# A nanobody against a DjlA domain protein

The binder covers helices and adjoining loops of an alphaproteobacterial co-chaperone DjlA N-terminal domain-containing protein, a surface of nonpolar side chains mixed with charged ones. All structures and binding outcomes here are computed, not measured.

Target sequence: MTRRLAARVKSIWANRERTPMISHHAALIYVMVMVSAADRNMTDAELRMIGEIVSFLPVFRDYDPGLLTRTTASCAEMLDADDGLDRALEAIKAALPPRLRETAYALACDVAAADREPHPEVRRLLELFRHRLDIDRLVAAAIERGAIARFALGPVHA

Starting nanobody: QVQLQESGGGLVQAGGSLRLSCAASGRAFILLTIGWFRQAPGKEREFVATIGWSEGNIYYTDSVKGRFTISRDNAKNTVYLQMNSLKPDDTAVYYCAAGSILDGPSDDEEKYYYWGQGTQVTVSS

Folding the sequences together gives this model.
Amino acid sequence: MTRRLAARVKSIWANRERTPMISHHAALIYVMVMVSAADRNMTDAELRMIGEIVSFLPVFRDYDPGLLTRTTASCAEMLDADDGLDRALEAIKAALPPRLRETAYALACDVAAADREPHPEVRRLLELFRHRLDIDRLVAAAIERGAIARFALGPVHA
Amino acid sequence: QVQLQESGGGLVQAGGSLRLSCAASGRAFILLTIGWFRQAPGKEREFVATIGWSEGNIYYTDSVKGRFTISRDNAKNTVYLQMNSLKPDDTAVYYCAAGSILDGPSDDEEKYYYWGQGTQVTVSS
Repeated sequence: MTRRLAARVKSIWANRERTPMISHHAALIYVMVMVSAADRNMTDAELRMIGEIVSFLPVFRDYDPGLLTRTTASCAEMLDADDGLDRALEAIKAALPPRLRETAYALACDVAAADREPHPEVRRLLELFRHRLDIDRLVAAAIERGAIARFALGPVHA
Repeated sequence: QVQLQESGGGLVQAGGSLRLSCAASGRAFILLTIGWFRQAPGKEREFVATIGWSEGNIYYTDSVKGRFTISRDNAKNTVYLQMNSLKPDDTAVYYCAAGSILDGPSDDEEKYYYWGQGTQVTVSS
């Protein structure tokens, strides 16, 4: 039984009807932030990589990078609520057209691959993303393989 | 690599007050749940208080309710434990600890995987 002190169960009826609407930029950032939060070895390097991705990728061209801290805080706030993981996954799915769902999965895999050995919670979260975003198993495997290839270390020579 | 630094411990008379601080390094702070634990000599470490992201996610062990207040300042990457009406039984080394926001606030020390070095609080009668 979880030692997480009892969730606030009152008023769940008042909030269940609606998933908060977030932008597709926020949804992509949420995915990356959630992977970092699942890793027990959270580092400033992971958060800096999220900032670099946001500054570089075309999908973020119209996103203000100055909002990244605020968007990350929004993610933390959503995750902190009762059923926060499920609510975040639903908000992410609702915000992403099908093509961007694969983009979201790719970004999650990139953040996961930046660590040499992802914590088992990270793998569990990636599987949850694949299921909840309706990503085909073969496509997901190809995306994971690409991230591993992208973050490969160079050869070691004497 | 979150590093936690406690400060604010010391010697105080019974009935007095102290404010402990837990400063966290880095930008990962907003993804952390922060708890305070304490260990008196010869005793097991015990849960004191924990705080998640929102003000509605604060929990205390029974023996400190009404006397201790935990708060969070995200701009300063710091969590505070205000300890009022101190009793000799509160004498202990106080540890700040961090876990993931995904696990939520917990009284289970196994959910916390970054730990500070501890700060001594001594309450004289």

Numbering is sequential along each chain, without an antibody scheme. Initially, the binder's CDR1 loop lies against target M42 and T72, CDR2 meets target D80, and CDR3 reaches target A37 and R40. Each design is built from, and compared with, the best design so far.

## Design 1: A28V/Y113W

With A28V/Y113W, predicted binding is stronger. In CDR1, alanine only grazed target M42 and L47; valine packs against both and T43, while its backbone hydrogen-bonds to target D44. In CDR3, tryptophan extends tyrosine's packing on target R40 to D39. Fuller packing plausibly outweighs the lost salt bridge between binder D107 and target R3. Both swaps carry forward.

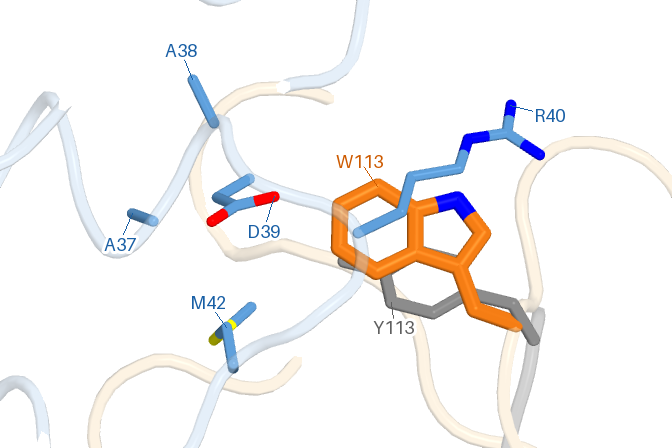
Y113W near target D39 and R40, with the old side chain gray, the new one orange and target residues blue. Each close-up shows one of several predicted models, with close polar atoms joined by dashes; the text counts only contacts that most of the models share.

## Design 2: G26V/N57W

G26V/N57W makes predicted binding much weaker and is dropped. CDR2's asparagine hydrogen-bonded to the side chain and backbone of target D80. Tryptophan only packs against target D80 and A81, probably a poor trade beside a carboxylate. In CDR1, valine skims target D44 as glycine did.

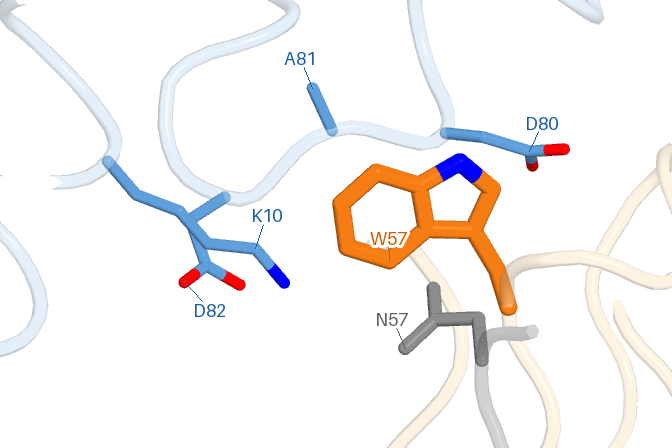
N57W beside target D80 and A81.

## Design 3: L32S/N57H

L32S/N57H is far inferior by the score. Small, polar serine gives up most of CDR1 leucine's packing on target M42. Histidine keeps the bond to target D80's backbone and reaches target A81 and D82, but loses the bond to D80's side chain. Either loss could matter.

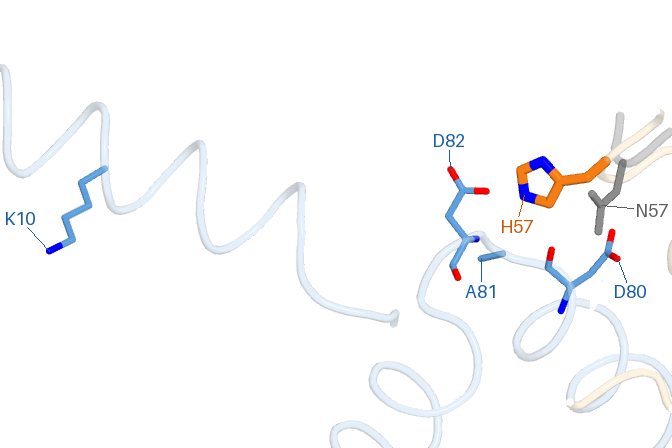
N57H among target D80, A81 and D82.

## Design 4: N57E/W113D

Predicted binding is much weaker for N57E/W113D. No reliable complex emerges, but the earlier geometry suggests repulsion: the new carboxylates would sit near target D80 and D39, respectively.

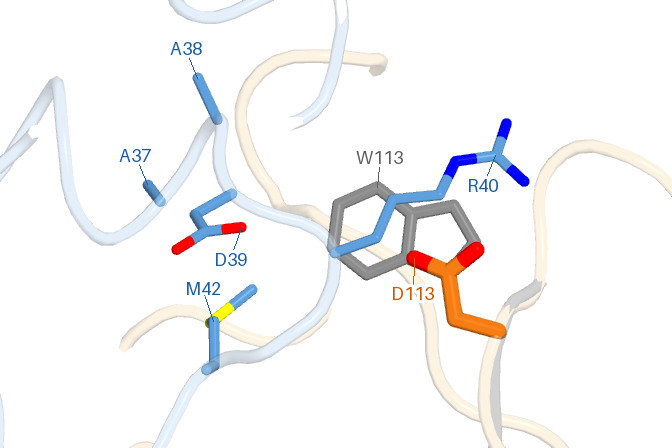
W113D laid onto the earlier design's pose, near target D39 and R40.

## Design 5: G52D/D103E

By the score, G52D/D103E is far inferior. Binder G52 lay just within reach of target D80, and the backbone of binder D103 bonded to target R3. Aspartate might crowd and repel target D80, though the variant's placement is too uncertain to tell.

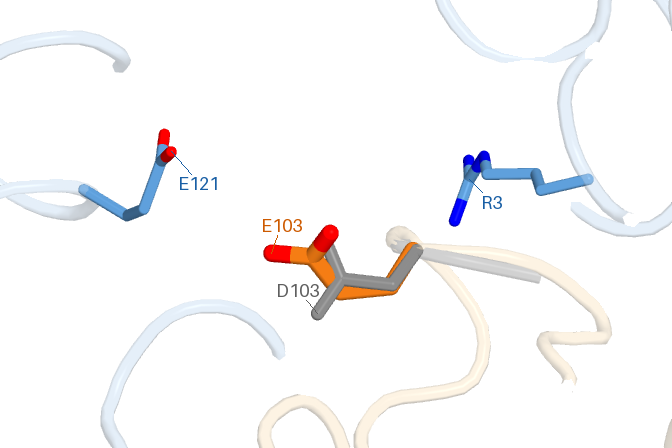
D103E laid onto the earlier design's pose, with target R3 and E121.

## Design 6: W53Y/P105L

W53Y/P105L is superior by the score, and both swaps stay. In CDR2, tyrosine retains tryptophan's packing on target A76, E77 and D80 and its backbone hydrogen bond, but leaves target A73. In CDR3, proline brushed target R3, whereas leucine has no lasting partner. These contacts do not explain the gain.

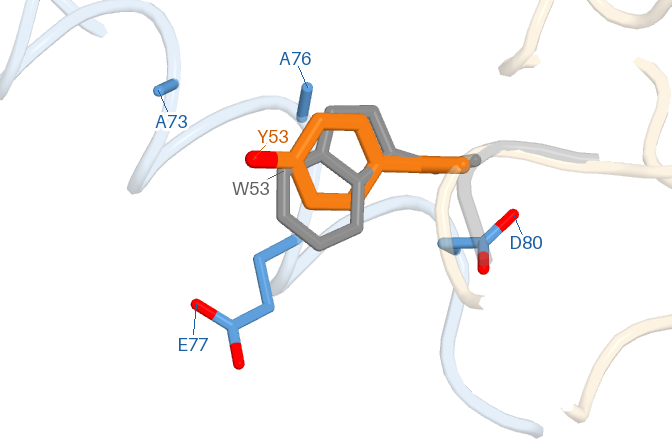
W53Y with target A73, A76, E77 and D80.

## Design 7: G56R/G99R/D103G

G56R/G99R/D103G gives stronger predicted binding and becomes the best design so far. None of the replaced residues steadily touched the target, and now only CDR2's R56 grazes target K10. Binder L102 gains target M34, while binder N57 loses its bond to target D80's backbone. Added positive charge may suit the acidic residues nearby, but no swap is isolated.

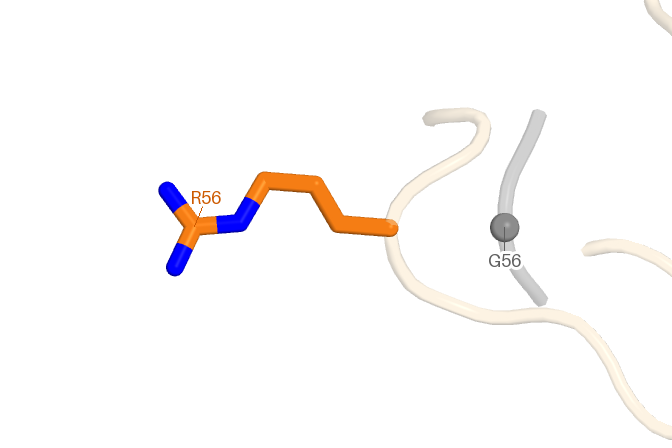
G56R, with no target residue close enough to draw.

## Design 8: I30E/L31F

Predicted binding weakens with I30E/L31F. In CDR1, glutamate trades isoleucine's packing on target T72 and A73 for A76. Phenylalanine keeps leucine's partners, target V33 and A37, and adds T72, C75, A76 and L79. However, binder R27 and V28 lose their backbone bonds to target D44, suggesting that the added bulk or charge displaces the loop.

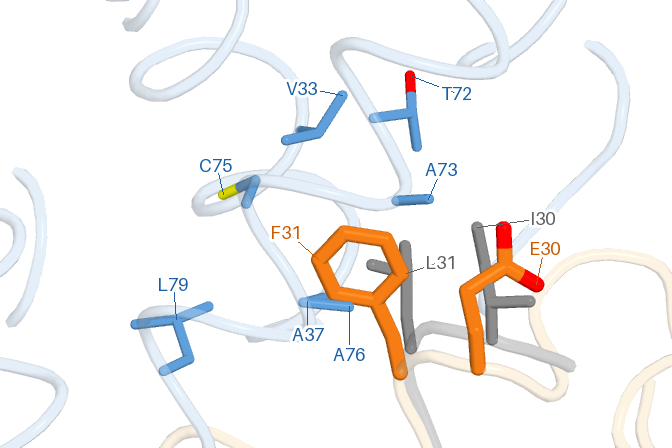
I30E and L31F near target V33, A37, T72 and A76.

## Design 9: I101M/Y114K

The CDR3 pair I101M/Y114K is far inferior by the score. Methionine keeps isoleucine's contacts with target L79 and D80 and adds A76. Lysine loses tyrosine's hydrogen bonds to the backbone of target R40 and M42, and binder W113 leaves target D39. The loosened hold on this target loop is the likelier cause.

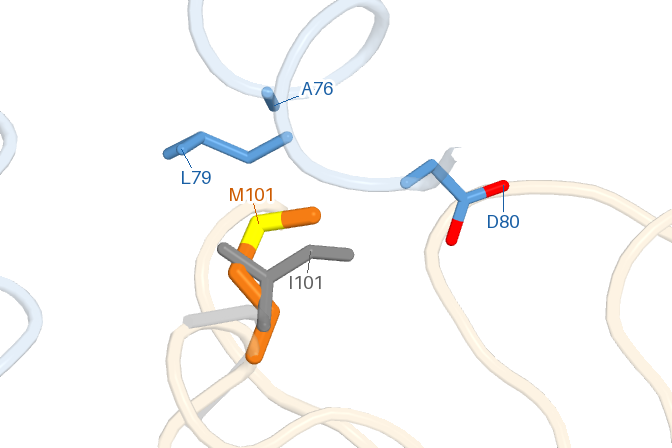
I101M against target A76, L79 and D80.

## Design 10: S100L/I101Y

S100L/I101Y leaves predicted binding much weaker, with no dependable binding geometry. Serine hydrogen-bonded to target A37's backbone, which leucine's side chain cannot do. Tyrosine may also be too large for isoleucine's place against target L79 and D80.

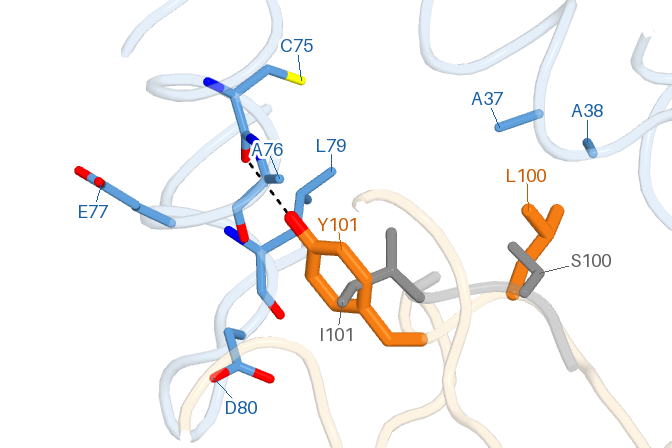
S100L and I101Y with target A37, L79 and D80.

## Design 11: L105K/Y114M

For L105K/Y114M, predicted binding is much weaker. Binder position 105 has no stable partner before or after. Methionine lacks tyrosine's hydroxyl and loses the bonds to the backbone of target R40 and M42, while binder W113 leaves target D39. The parallel with Y114K suggests that the tyrosine anchors this region.

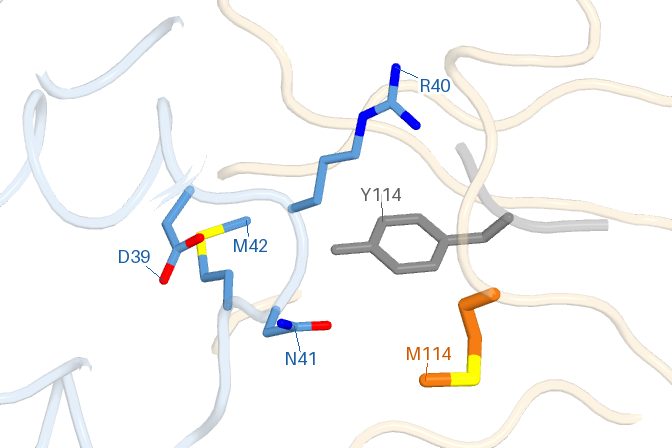
Y114M beside target R40 and M42.

## Design 12: Y53R/W113Y

Y53R/W113Y is inferior by the score. Arginine preserves the contacts of binder Y53. At binder position 113, tryptophan by now spans target A38, D39, R40 and M42, but tyrosine reaches only R40. The smaller ring plausibly accounts for the decline.

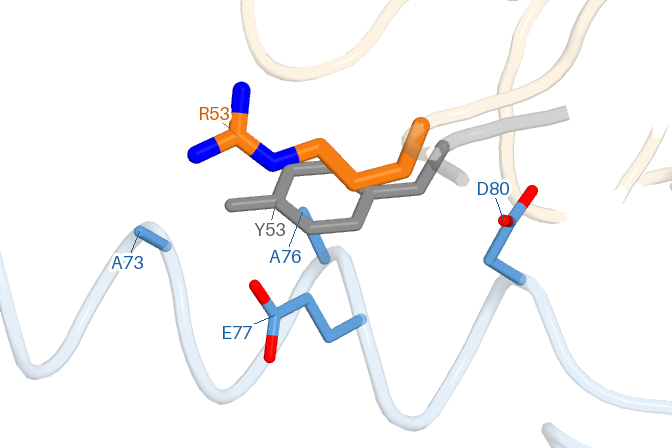
Y53R near target A76, E77 and D80.

## Design 13: S100W/Y114T

S100W/Y114T yields much weaker predicted binding, and the binder cannot be placed with confidence. Both original side chains bonded to target backbone, serine at A37 and tyrosine at R40 and M42. Tryptophan is probably too bulky and threonine too short to stand in.

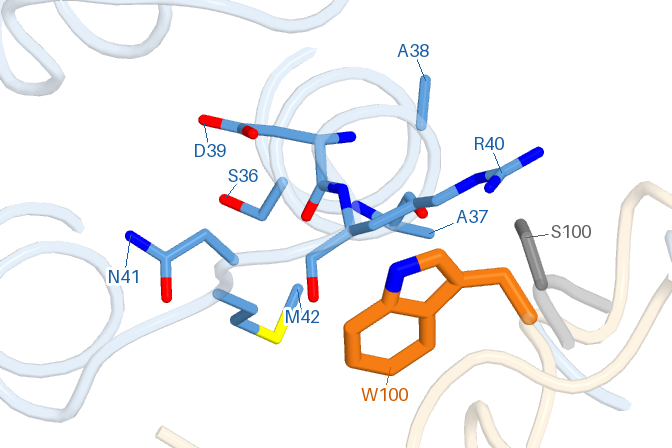
S100W with target S36, A37 and A38.

## Design 14: Y53L/I58Y

Predicted binding is about unchanged with Y53L/I58Y, so neither swap is kept. Leucine reproduces tyrosine's packing on target A76, E77 and D80 and retains the backbone bond, suggesting that a ring is not essential. Neither residue at binder position 58 steadily meets the target.

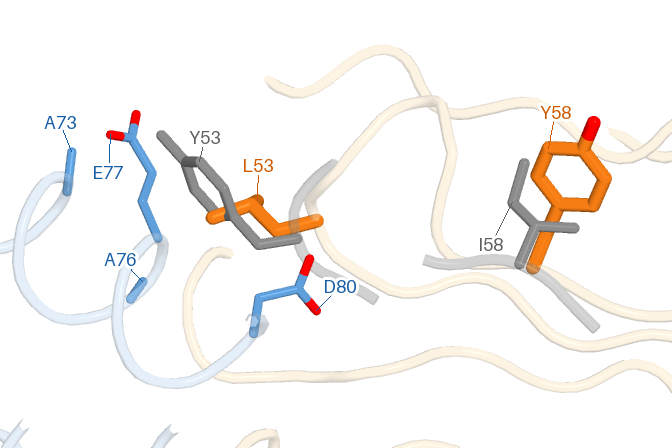
Y53L and I58Y with target A76, E77 and D80.

## Design 15: Y53F/G103P

By the score, Y53F/G103P is inferior. Phenylalanine keeps tyrosine's contacts and adds target A73, and proline reaches target L85 where glycine had no partner. Yet binder L102 loses target M34, and binder W113 loses target M42. Proline's rigidity may reshape CDR3, although the missing hydroxyl could also contribute.

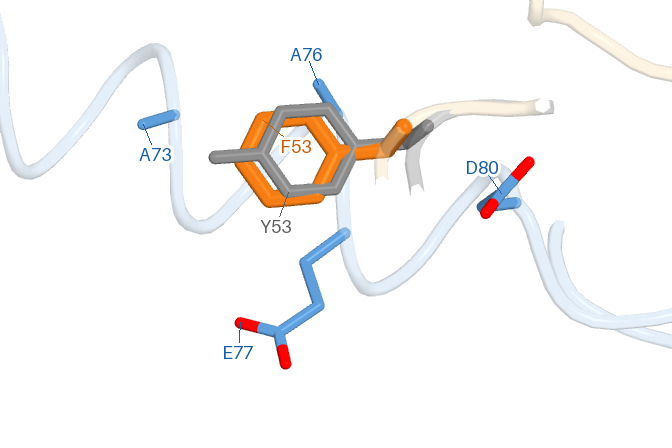
Y53F against target A73, A76, E77 and D80.

## Design 16: G26D/L102M/D107S

G26D/L102M/D107S is roughly level by the score and is not carried forward. Methionine covers leucine's nonpolar patch of target M34, A37, A38 and L79 and extends to L125. Binder D26 and S107 make no sustained contact. Lost backbone bonds, from binder V28 to target D44 and binder S54 to target D80, may offset the added packing.

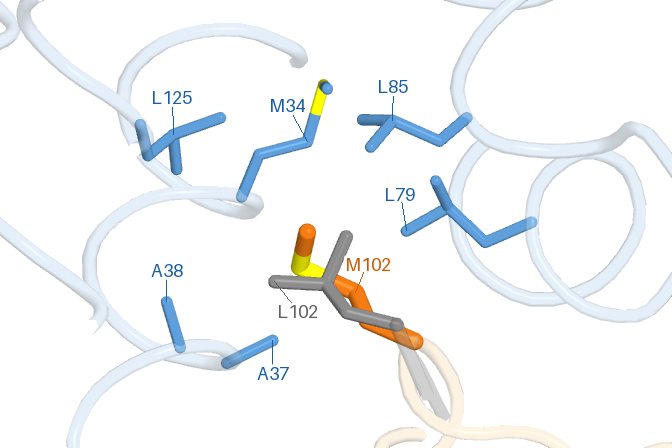
L102M among target M34, A37, L79 and L125.

## Design 17: N57E/Y59Q/W113M

With N57E/Y59Q/W113M, predicted binding is much weaker. Glutamate loses asparagine's hydrogen bond to target D80 and brings a like charge near target D82. Methionine retains only target R40 from tryptophan's broad footprint, and binder position 59 stays out of steady contact. Repulsion and reduced packing may both contribute.

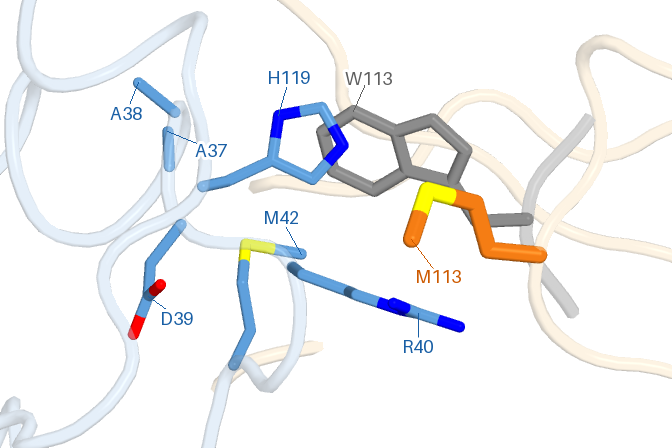
W113M near target A38, D39, R40 and M42.

## The resulting nanobody

Design 7 is the best overall, carrying A28V/W53Y/G56R/G99R/D103G/P105L/Y113W. Its predicted binding is much stronger than the starting nanobody's, and its interface is modelled with confidence.

Final sequence: QVQLQESGGGLVQAGGSLRLSCAASGRVFILLTIGWFRQAPGKEREFVATIGYSERNIYYTDSVKGRFTISRDNAKNTVYLQMNSLKPDDTAVYYCAARSILGGLSDDEEKYWYWGQGTQVTVSS

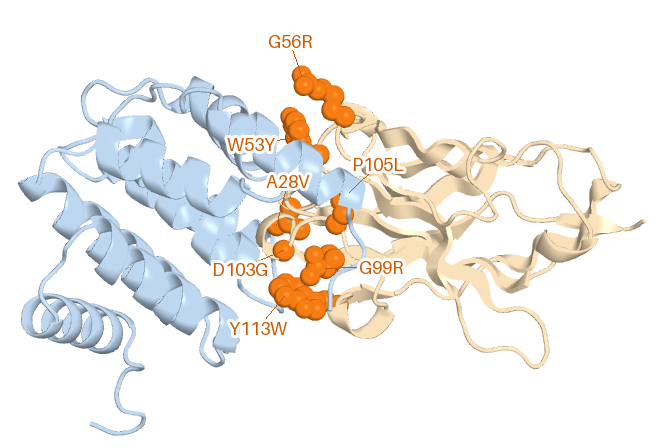
The final complex, with the target pale blue, the binder pale orange and side chains that differ from the start as orange spheres.

## What this target wants

Because swaps always come in groups, preferences at single positions are inferences. Along target A37 to L47, the predictions favor a broad aromatic at binder W113, a compact hydrophobe at V28 and nonpolar packing from L32. They also favor binder side chains that hydrogen-bond to the target's backbone, namely small S100 and long-reaching Y114.

Against the target's helices, aliphatic binder residues I30, L31, I101 and L102 supply packing, with methionine apparently tolerated at 102. Around target D80, the predictions favor neutral, hydrogen-bonding asparagine at binder position 57 and tyrosine or perhaps leucine at 53.

They disfavor acidic side chains near target D39, D80 and D82, bulk at binder position 100, smaller residues at 113 and replacement of Y114. Extra packing does not appear to pay when it costs established hydrogen bonds.